Scientist: The target is a glyoxalase-like domain-containing protein from Chloroflexota: MPIIAKMTLVANNIPAMVTYYNAVLDAGFEPIPGAPDGFHRGQIAGIETLLCPNHIAQVEAKQNRQQFDFIVDDITLTMHTALDTGAQIIEAIREQDGIQTASVYDPDGNSMVFIQKVTSSEEAI

The starting antibody Fv, numbered sequentially along each chain, is: VH: EVQLQESGTELVKPGASVKISCKASGYTSTNYFMHWVKQRPEQGLEWIGYIFLGTGGTKYNEKFKVKATLTADQSSSTAYMQLNSLTSEDSAVYFCKRRDTRDSFTDYWGQGTTLTVSS VL: DIELTQSPSSLSASLGGKVTITCKASQDIYGFLGWYQHKPGKGPRLLIHYTDKLQPGIPSRFRGSGSGRDYSFSISNLEGGDIATYYCLQSAQGSTFGGGTKLEIK

Predicted complex (target, then binder):
């Protein structure tokens, strides 16, 4: 069974993206000693993640080709921290069937979704 | 419990600069915002900006973008605000406040630093 | 930039009474509005975040409500210790404080 060993996130605005992911997702991005300027290493959702500067990767897309939906403990706090660190709202927090969702663009314009289960109805069954 | 200690009262001349400090003590991480707030009796509270201690990333209220410079020293858990080209309009009480990224219930404030700019 | 219009600028009320303060934003702030209490000689104290969520240790006689651009804050069963200036704060786009409301209790 394959597993994700590592992923690479390409970034245009390195300072803003490092701050955003460290604040919002606790990524712990730090510069890599000896690597070209702008490379950072950290973790997103338990997966080792390399932040790669776009002047090296040369990606010409308006946003990511892969979108991640993150389960979070406190969607209000997550959204507040995202807005503080340069996110733009796509959809504000809404609730349906005991599940809260919201979505933003990160500082580079990549979309992501946050999900919080408000009611444990699935566990009650 | 986190406690914030600001530098003491400052009396300065117009045109000078001042650097106000805010030191966090207690159990702390670097995953927090240090905000700065200006208080004048007749104008109330104004948000100046923040610095995120983990990365040094900053955001400023446009009104203060030229006036204020925010920096931090992670190793001493100290945030700094430098105010330049001081005028009487800069006479105020300046508060630091800390907001952690993982706790929406905490909102730690310093005691305030009184700055007086007089000729 | 988002402007907050806080009303009224001052209030006078009796012990045990109730007061209501309003805060109107220049655009939708999606519930990202908090309420602060500020007493002379002390730092401001956060009472309510995200419209209606009480901070720990804040009595339920403090209440918030609202949505979109229009938000309200009330204090019931007023006590002498409630004499303060109250501010709303939006945090949807940077931060903006309202103009403040001075509360006096006669």
């Amino acid at each position: 069974m394959p597993i994700i060993a590592k992923m690479t996130l390409v970034a245009n605005n390195i300072p803003a993206m490092v701050t955003y992911y460290n604040a919002v997702l606790d990524a712990g991005f730090e510069p890599i000693p000896g690597a070209p300027d702008g490379f950072h290493r950290g973790q997103i959702a338990g997966i080792e993640t390399l932040l790669c500067p776009n002047h090296i990767a040369q990606v010409e897309a308006k946003q990511n080709r892969q979108q991640f939906d993150f389960i979070v403990d406190d969607i209000t706090l997550t959204m507040h921290t995202a807005l503080d660190t340069g996110a733009q709202i796509i959809e504000a927090i809404r609730e349906q069937d005991g599940i809260q969702t919201a979505s933003v663009y990160d500082p580079d314009g990549n979309s992501m979704v946050f999900i919080q289960k408000v009611t444990s109805s699935e566990e009650a069954i | 419990e986190v406690q914030l200690q600001e530098s003491g009262t400052e009396l300065v001349k117009p045109g000078a600069s001042v650097k106000i400090s805010c030191k966090a003590s207690g159990y702390t991480s670097t995953n927090y915002f240090m905000h700065w707030v200006k208080q004048r009796p007749e104008q109330g509270l104004e948000w100046i900006g923040y610095i995120f201690l983990g990365t040094g990333g900053t955001k400023y209220n446009e009104k203060f973008k030229v006036k204020a410079t925010l920096t931090a020293d992670q190793s001493s858990s100290t945030a700094y605000m430098q105010l330049n080209s001081l005028t009487s309009e800069d006479s105020a009480v300046y508060f630091c406040k800390r907001r952690d990224t993982r706790d929406s219930f905490t909102d730690y404030w310093g005691q305030g630093t009184t700055l007086t700019v007089s000729s | 930039d988002i402007e907050l219009t806080q009303s009224p600028s001052s209030l006078s009320a009796s012990l045990g009474g109730k007061v209501t303060i309003t805060c109107k934003a220049s655009q939708d702030i999606y519930g990202f509005l908090g309420w602060y209490q500020h007493k002379p000689g002390k730092g401001p104290r956060l009472l309510i975040h995200y419209t209606d969520k009480l901070q720990p240790g804040i009595p339920s006689r403090f209440r918030g409500s609202g949505s979109g651009r229009d938000y309200s804050f009330s204090i019931s069963n007023l006590e002498g210790g409630d004499i303060a200036t109250y501010y709303c704060l939006q945090s949807a786009q940077g931060s903006t404080f309202g103009g403040g409301t001075k509360l006096e209790i006669k």

Where does it sit?

Colleague: Mainly across two target helices. The heavy chain covers the one around Thr19 and Ala23, and both chains meet the one carrying His80 and Asp84. Every structure and outcome here is computed, not measured.

Scientist: Heavy-chain Phe52, in CDR-H2, rests on target Thr19, Asn22 and Ala23. How does Phe52Ser affect the bound state?

Colleague: It is predicted to be greatly destabilised, with no reliable pose. Serine is probably too small to cover that helix face.

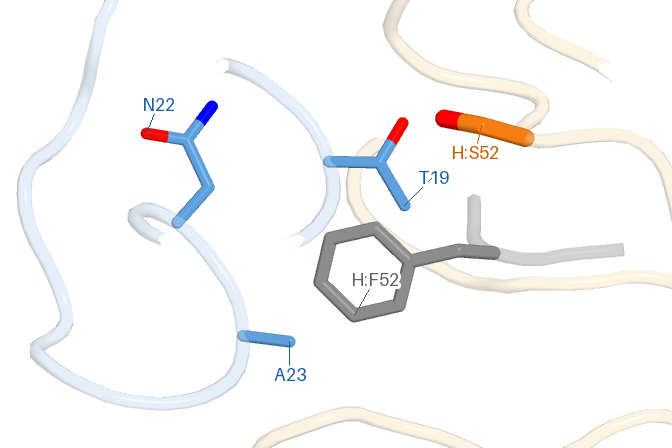
Heavy-chain Phe52Ser beside target Thr19, Asn22 and Ala23, with the old side chain gray, the new orange and target residues blue. Dashes in these pictures mark polar contacts in a single prediction; the text follows the consensus of the predictions, so the two can differ.

Scientist: Heavy-chain Arg102 grazes target Asp26 and Leu77, heavy-chain Ser104 meets Leu77, and light-chain Tyr30 covers target Ile89 and Ala92. Could heavy-chain Arg102Ala and Ser104Lys with light-chain Tyr30Val boost affinity?

Colleague: No, predicted binding drops sharply, and the pose is uncertain. Losing tyrosine's cover or crowding in lysine could each contribute.

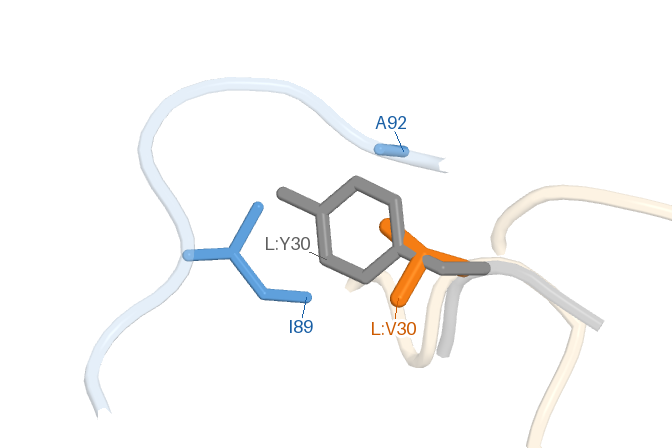
Light-chain Tyr30Val beside target Ile89 and Ala92.

Scientist: Light-chain Tyr50 lies against target Thr76 and Ile93. Should light-chain Tyr50Gln with heavy-chain Phe52Ile, at the Thr19 helix, bind worse than the running best?

Colleague: Yes, far worse in the prediction, with no dependable placement. Two aromatic contacts go together, so neither can be singled out.

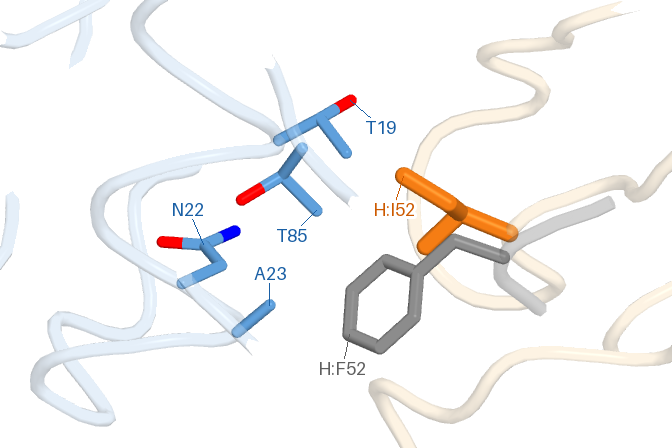
Heavy-chain Phe52Ile, overlaid on the earlier pose, with target Thr19, Asn22, Ala23 and Thr85.

Scientist: What does heavy-chain Phe52Leu alone do to the complex, at that same helix contact?

Colleague: The modelled complex is destabilised. Leucine only brushes target Thr19 and Ala23. Heavy-chain Thr101 gains a backbone hydrogen bond to target Thr81, but heavy-chain Asn31 loses its bond to target Asp26, and heavy-chain Thr55 leaves target Val18. Hydrophobicity alone seems a poor substitute for a broad ring.

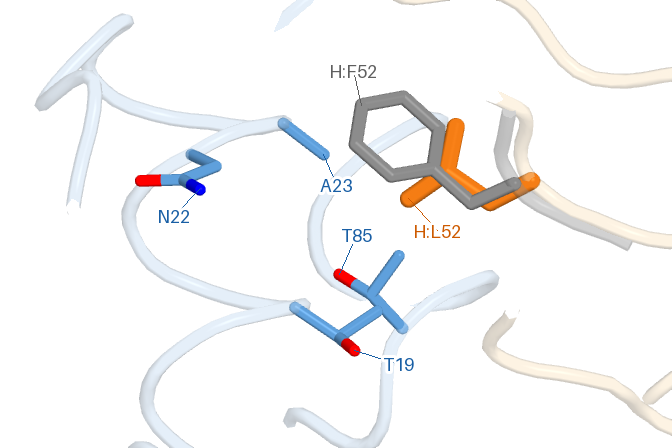
Heavy-chain Phe52Leu with target Thr19, Asn22, Ala23 and Thr85.

Scientist: Heavy-chain Thr101 touches target Ala23. Could heavy-chain Thr101Gln, with light-chain Tyr50Val at the target's Thr76 and Ile93, strengthen binding?

Colleague: No, it likely weakens binding greatly. Glutamine keeps Ala23, while valine keeps Thr76 but misses Ile93. That shorter reach is a plausible cause, though untested alone.

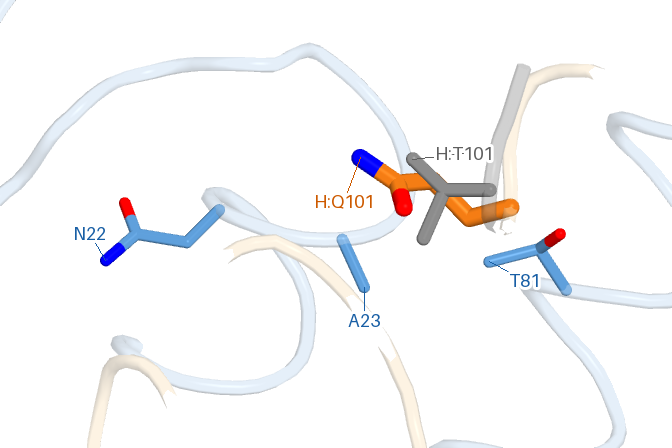
Heavy-chain Thr101Gln with target Asn22, Ala23 and Thr81.

Scientist: Should heavy-chain Arg102Gln, replacing that light touch on target Asp26 and Leu77, bind worse than the running best?

Colleague: No, it is predicted to bind about the same. Glutamine just skims target Ala23 and Leu77, suggesting arginine's charge adds little here.

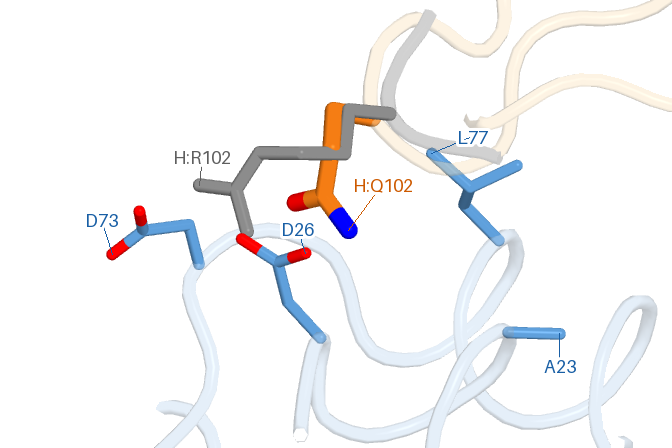
Heavy-chain Arg102Gln with target Ala23, Asp26, Asp73 and Leu77.

Scientist: Heavy-chain Thr55 contacts target Val18, Thr19 and Asn22, hydrogen-bonding to Thr19. How would you characterise the impact of Thr55Asp?

Colleague: The predicted bound state is stabilised, and this becomes the running best. Aspartate still meets Val18 and Thr19, and now hydrogen-bonds to both Thr19 and Asn22. Its carboxylate probably suits these neighbouring donors.

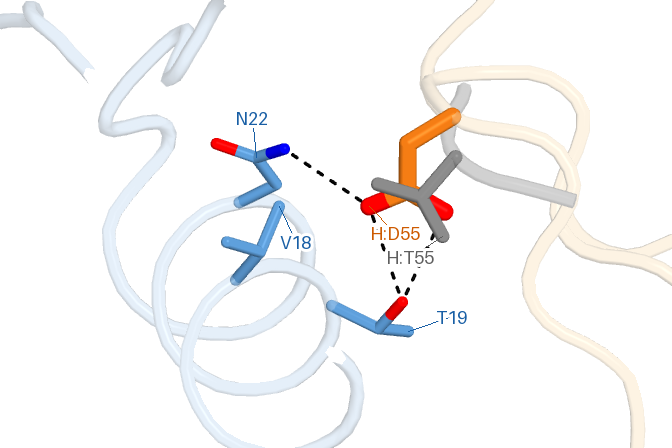
Heavy-chain Thr55Asp with target Val18, Thr19 and Asn22.

Scientist: Heavy-chain Phe52 still covers its helix, while heavy-chain Arg102 skims target Val24, Leu25, Asp26 and Leu77. Could Phe52Tyr with Arg102Phe boost affinity?

Colleague: Yes, it likely does, and both carry forward. Tyrosine preserves the old contacts, and phenylalanine settles against target Ala23, Val24 and Asp26. Heavy-chain Lys59 gains a hydrogen bond to target Asp84's backbone, while light-chain Ser91 loses one to target His80. Fuller packing may explain the gain, but neither replacement is isolated.

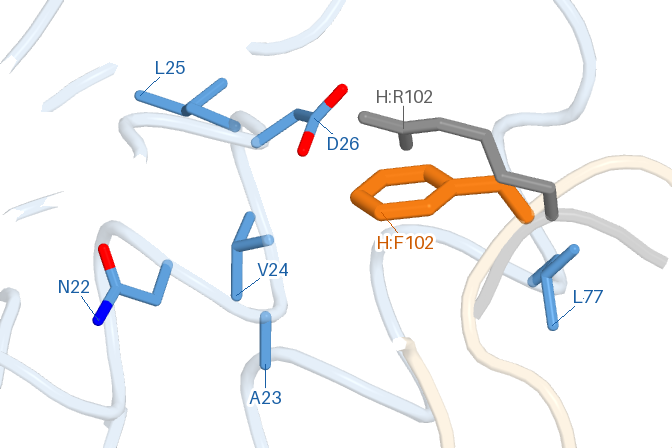
Heavy-chain Arg102Phe with target Asn22, Ala23, Val24, Leu25, Asp26 and Leu77.

Scientist: In CDR-H3, heavy-chain Asp100 grazes target Leu77 and heavy-chain Thr101 meets target Ala23. Should Asp100Met with Thr101Val bind worse than the running best?

Colleague: Yes, far worse by prediction, without a trustworthy pose. Those modest contacts don't explain it; perhaps these polar residues help shape the loop.

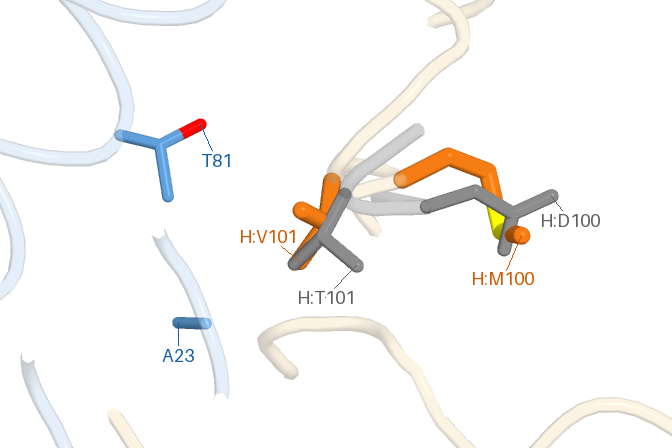
Heavy-chain Thr101Val and Asp100Met with target Ala23 and Thr81.

Scientist: Light-chain Thr51 has no consistent target contact. How does Thr51Ser affect the bound state?

Colleague: It is essentially unaltered in the model. Serine also stays clear of the target, so the missing methyl probably matters little. Threonine stays.

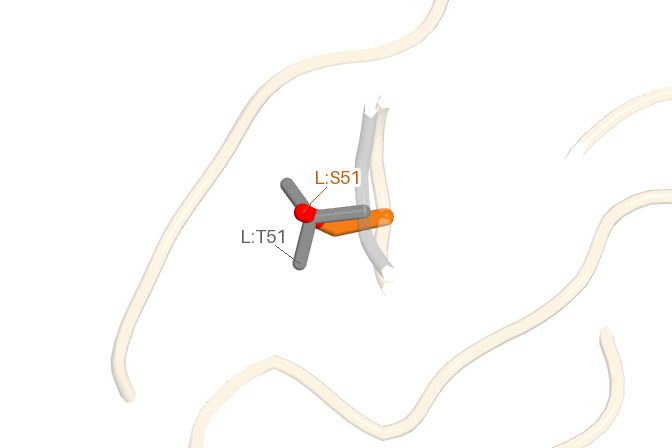
Light-chain Thr51Ser, with no target residue near enough to draw.

Scientist: Heavy-chain Phe102 lies on target Ala23, Val24 and Asp26, and heavy-chain Phe105 on target His80. Could Phe102Arg with Phe105Leu improve binding?

Colleague: No, predicted binding falls steeply. Arginine keeps only Asp26, leucine meets target Leu77 and His80, and light-chain Ser91 regains its His80 bond. Lost aromatic packing at either position could be responsible.

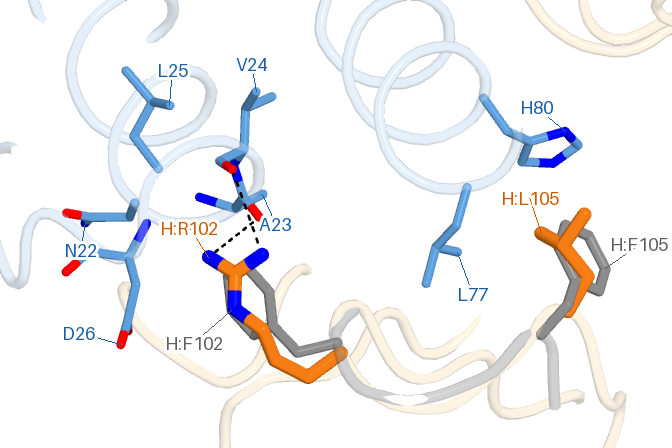
Heavy-chain Phe102Arg and Phe105Leu with target Asn22, Ala23, Val24, Leu25, Asp26, Leu77 and His80.

Scientist: Heavy-chain Asp100 still brushes target Leu77, and light-chain Tyr50 covers target Thr76 and Ile93. Should heavy-chain Asp100Asn with light-chain Tyr50Glu bind worse than the running best?

Colleague: Yes, it is expected to bind far worse, and no convincing pose emerges. A charge may suit Ile93 poorly, though the heavy-chain replacement could also matter.

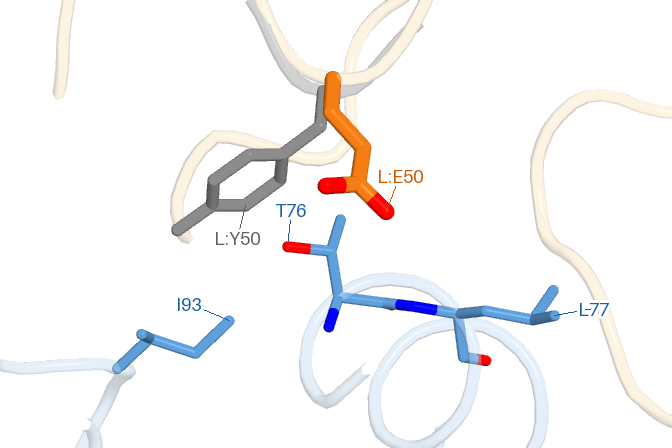
Light-chain Tyr50Glu, overlaid on the earlier pose, with target Thr76, Leu77 and Ile93.

Scientist: Heavy-chain Asp55 touches target Val18 and hydrogen-bonds to Thr19 and Asn22. What is the impact of Asp55Gly?

Colleague: The computed complex is strongly destabilised. Glycine makes no lasting contact, and heavy-chain Lys59 loses target Asp84, although light-chain Ser91 recovers target His80. Aspartate's side chain apparently anchors this loop.

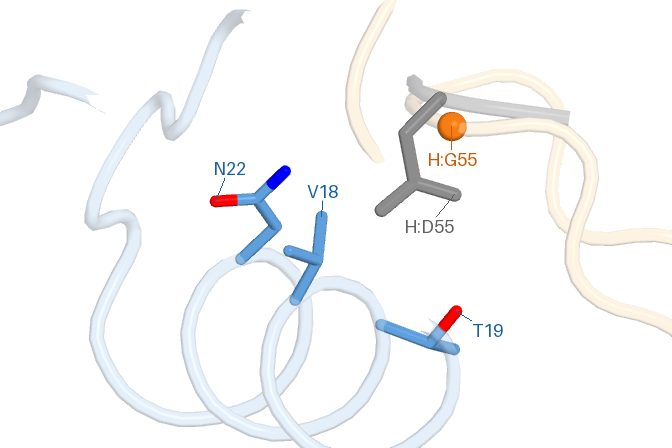
Heavy-chain Asp55Gly with target Val18, Thr19 and Asn22.

Scientist: Heavy-chain Asn31 now only grazes target Asp26, light-chain Lys53 meets target Thr76, and light-chain Ser95 has no stable contact. Could heavy-chain Asn31Arg with light-chain Lys53Pro and Ser95His boost affinity?

Colleague: Yes, predicted binding improves, making this the running best. Arginine forms a salt bridge with Asp26, histidine hydrogen-bonds to target Asp84, and proline leaves the target. Light-chain His49, in the framework, now packs against and hydrogen-bonds to target His80, while light-chain Ser91 loses its packing there. Pairing with the target's acids probably helps, but the credit cannot be divided.

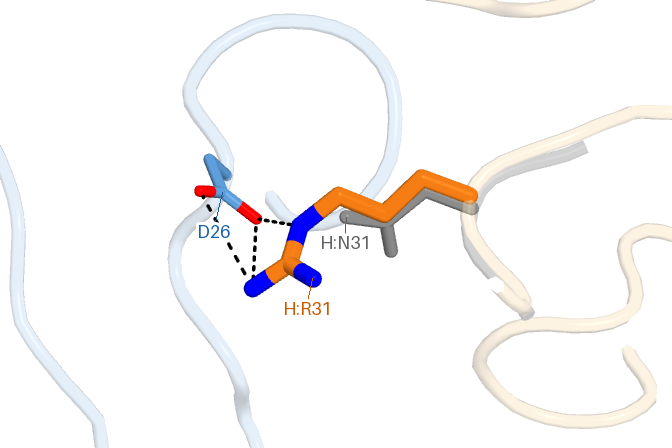
Heavy-chain Asn31Arg beside target Asp26.

Scientist: Heavy-chain Tyr50 rests on target Asp84 and bonds to its backbone. Light-chain Ser91 hydrogen-bonds to target His80, and light-chain Ala92 brushes target Leu83. Should heavy-chain Tyr50Arg with light-chain Ser91Glu and Ala92Lys bind worse than the running best?

Colleague: Yes, far worse in the prediction, with the pose unresolved. Three long, charged side chains may be too much for this closely fitted helix.

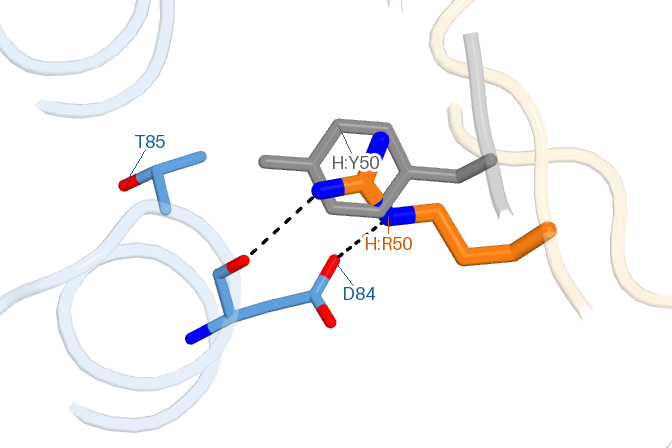
Heavy-chain Tyr50Arg with target Asp84 and Thr85.

Scientist: Heavy-chain Asp55 bonds to target Thr19 and Asn22, heavy-chain Thr101 now meets target Thr81, and light-chain Tyr50 still covers target Thr76 and Ile93. How do heavy-chain Asp55Ile and Thr101Ala with light-chain Tyr50Asn affect the bound state?

Colleague: It is predicted to be greatly destabilised. Isoleucine touches target Glu30 and bonds to Asn22 through backbone, alanine makes only glancing contacts, and asparagine bonds to target His80 but loses Ile93. Heavy-chain Gly57 and Phe102 gain contacts, while heavy-chain Tyr52 and Lys59 and light-chain His49 lose some. The new contacts seemingly cannot make up for the old.

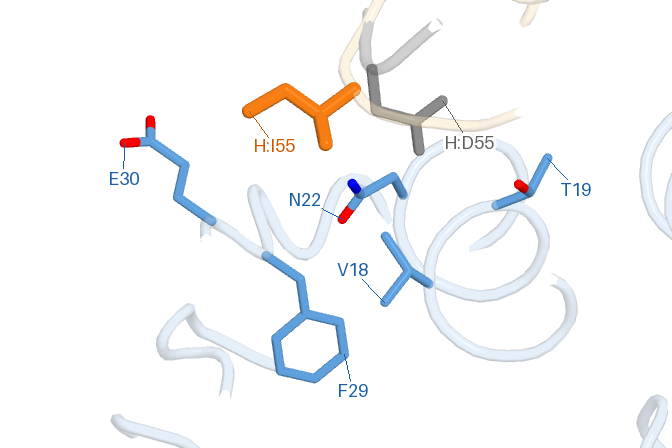
Heavy-chain Asp55Ile with target Val18, Thr19, Asn22, Phe29 and Glu30.

Scientist: Heavy-chain Phe105 meets target Leu77 and His80, and light-chain Phe32 covers target Met79, His80 and Leu83. Could heavy-chain Phe105Tyr and light-chain Phe32Asn, with heavy-chain Asp55Ser at the Thr19 and Asn22 bonds, strengthen binding?

Colleague: No, it likely weakens binding drastically, leaving no credible pose. Asparagine seems a poor match for methionine and leucine, but any of the replacements could contribute.

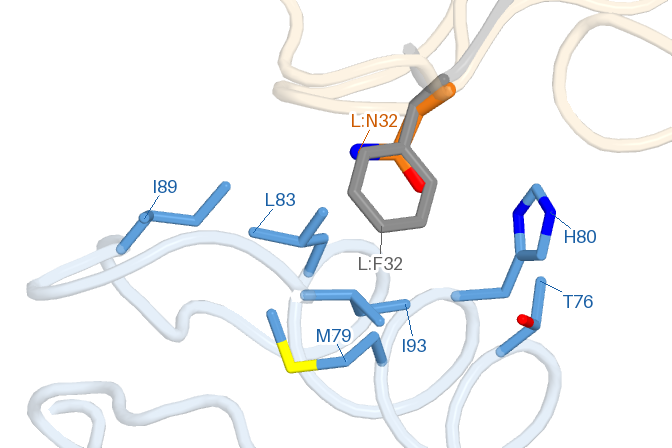
Light-chain Phe32Asn, overlaid on the earlier pose, with target Thr76, Met79, His80, Leu83, Ile89 and Ile93.

Scientist: Which design is best overall?

Colleague: The one with heavy-chain Asn31Arg, Phe52Tyr, Thr55Asp and Arg102Phe, plus light-chain Lys53Pro and Ser95His. It has a confidently modelled interface and is predicted to bind far better than the start: VH: EVQLQESGTELVKPGASVKISCKASGYTSTRYFMHWVKQRPEQGLEWIGYIYLGDGGTKYNEKFKVKATLTADQSSSTAYMQLNSLTSEDSAVYFCKRRDTFDSFTDYWGQGTTLTVSS VL: DIELTQSPSSLSASLGGKVTITCKASQDIYGFLGWYQHKPGKGPRLLIHYTDPLQPGIPSRFRGSGSGRDYSFSISNLEGGDIATYYCLQSAQGHTFGGGTKLEIK

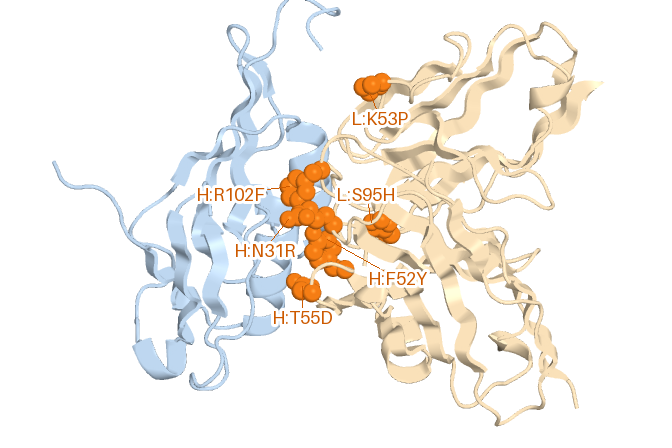
The final complex, with the target pale blue, the binder pale orange and side chains differing from the start as orange spheres.

Scientist: So what does this target want from a binder?

Colleague: The predictions favor aromatic cover with well-placed polar partners. On the target's Thr19 helix, that means a ring at heavy-chain 52 and aspartate at heavy-chain 55, the best-isolated preferences. From combined replacements, they also favor heavy-chain Phe102 against target Val24 and heavy-chain Arg31 paired with target Asp26.

On the other helix, the best design surrounds target Asp84 with heavy-chain Tyr50, Lys59 and Arg99 and light-chain His95. Target His80 meets heavy-chain Phe105 and light-chain Phe32, His49 and Ser91. Light-chain Tyr30 and Tyr50 cover target Ile89 and Ile93.

The predictions argue against shrinking heavy-chain 52 or stripping the side chain from heavy-chain 55. Less certainly, since these changes came in groups, they discourage replacing the light-chain rings, altering heavy-chain Asp100 or Thr101, and crowding long, charged side chains around target His80 and Asp84.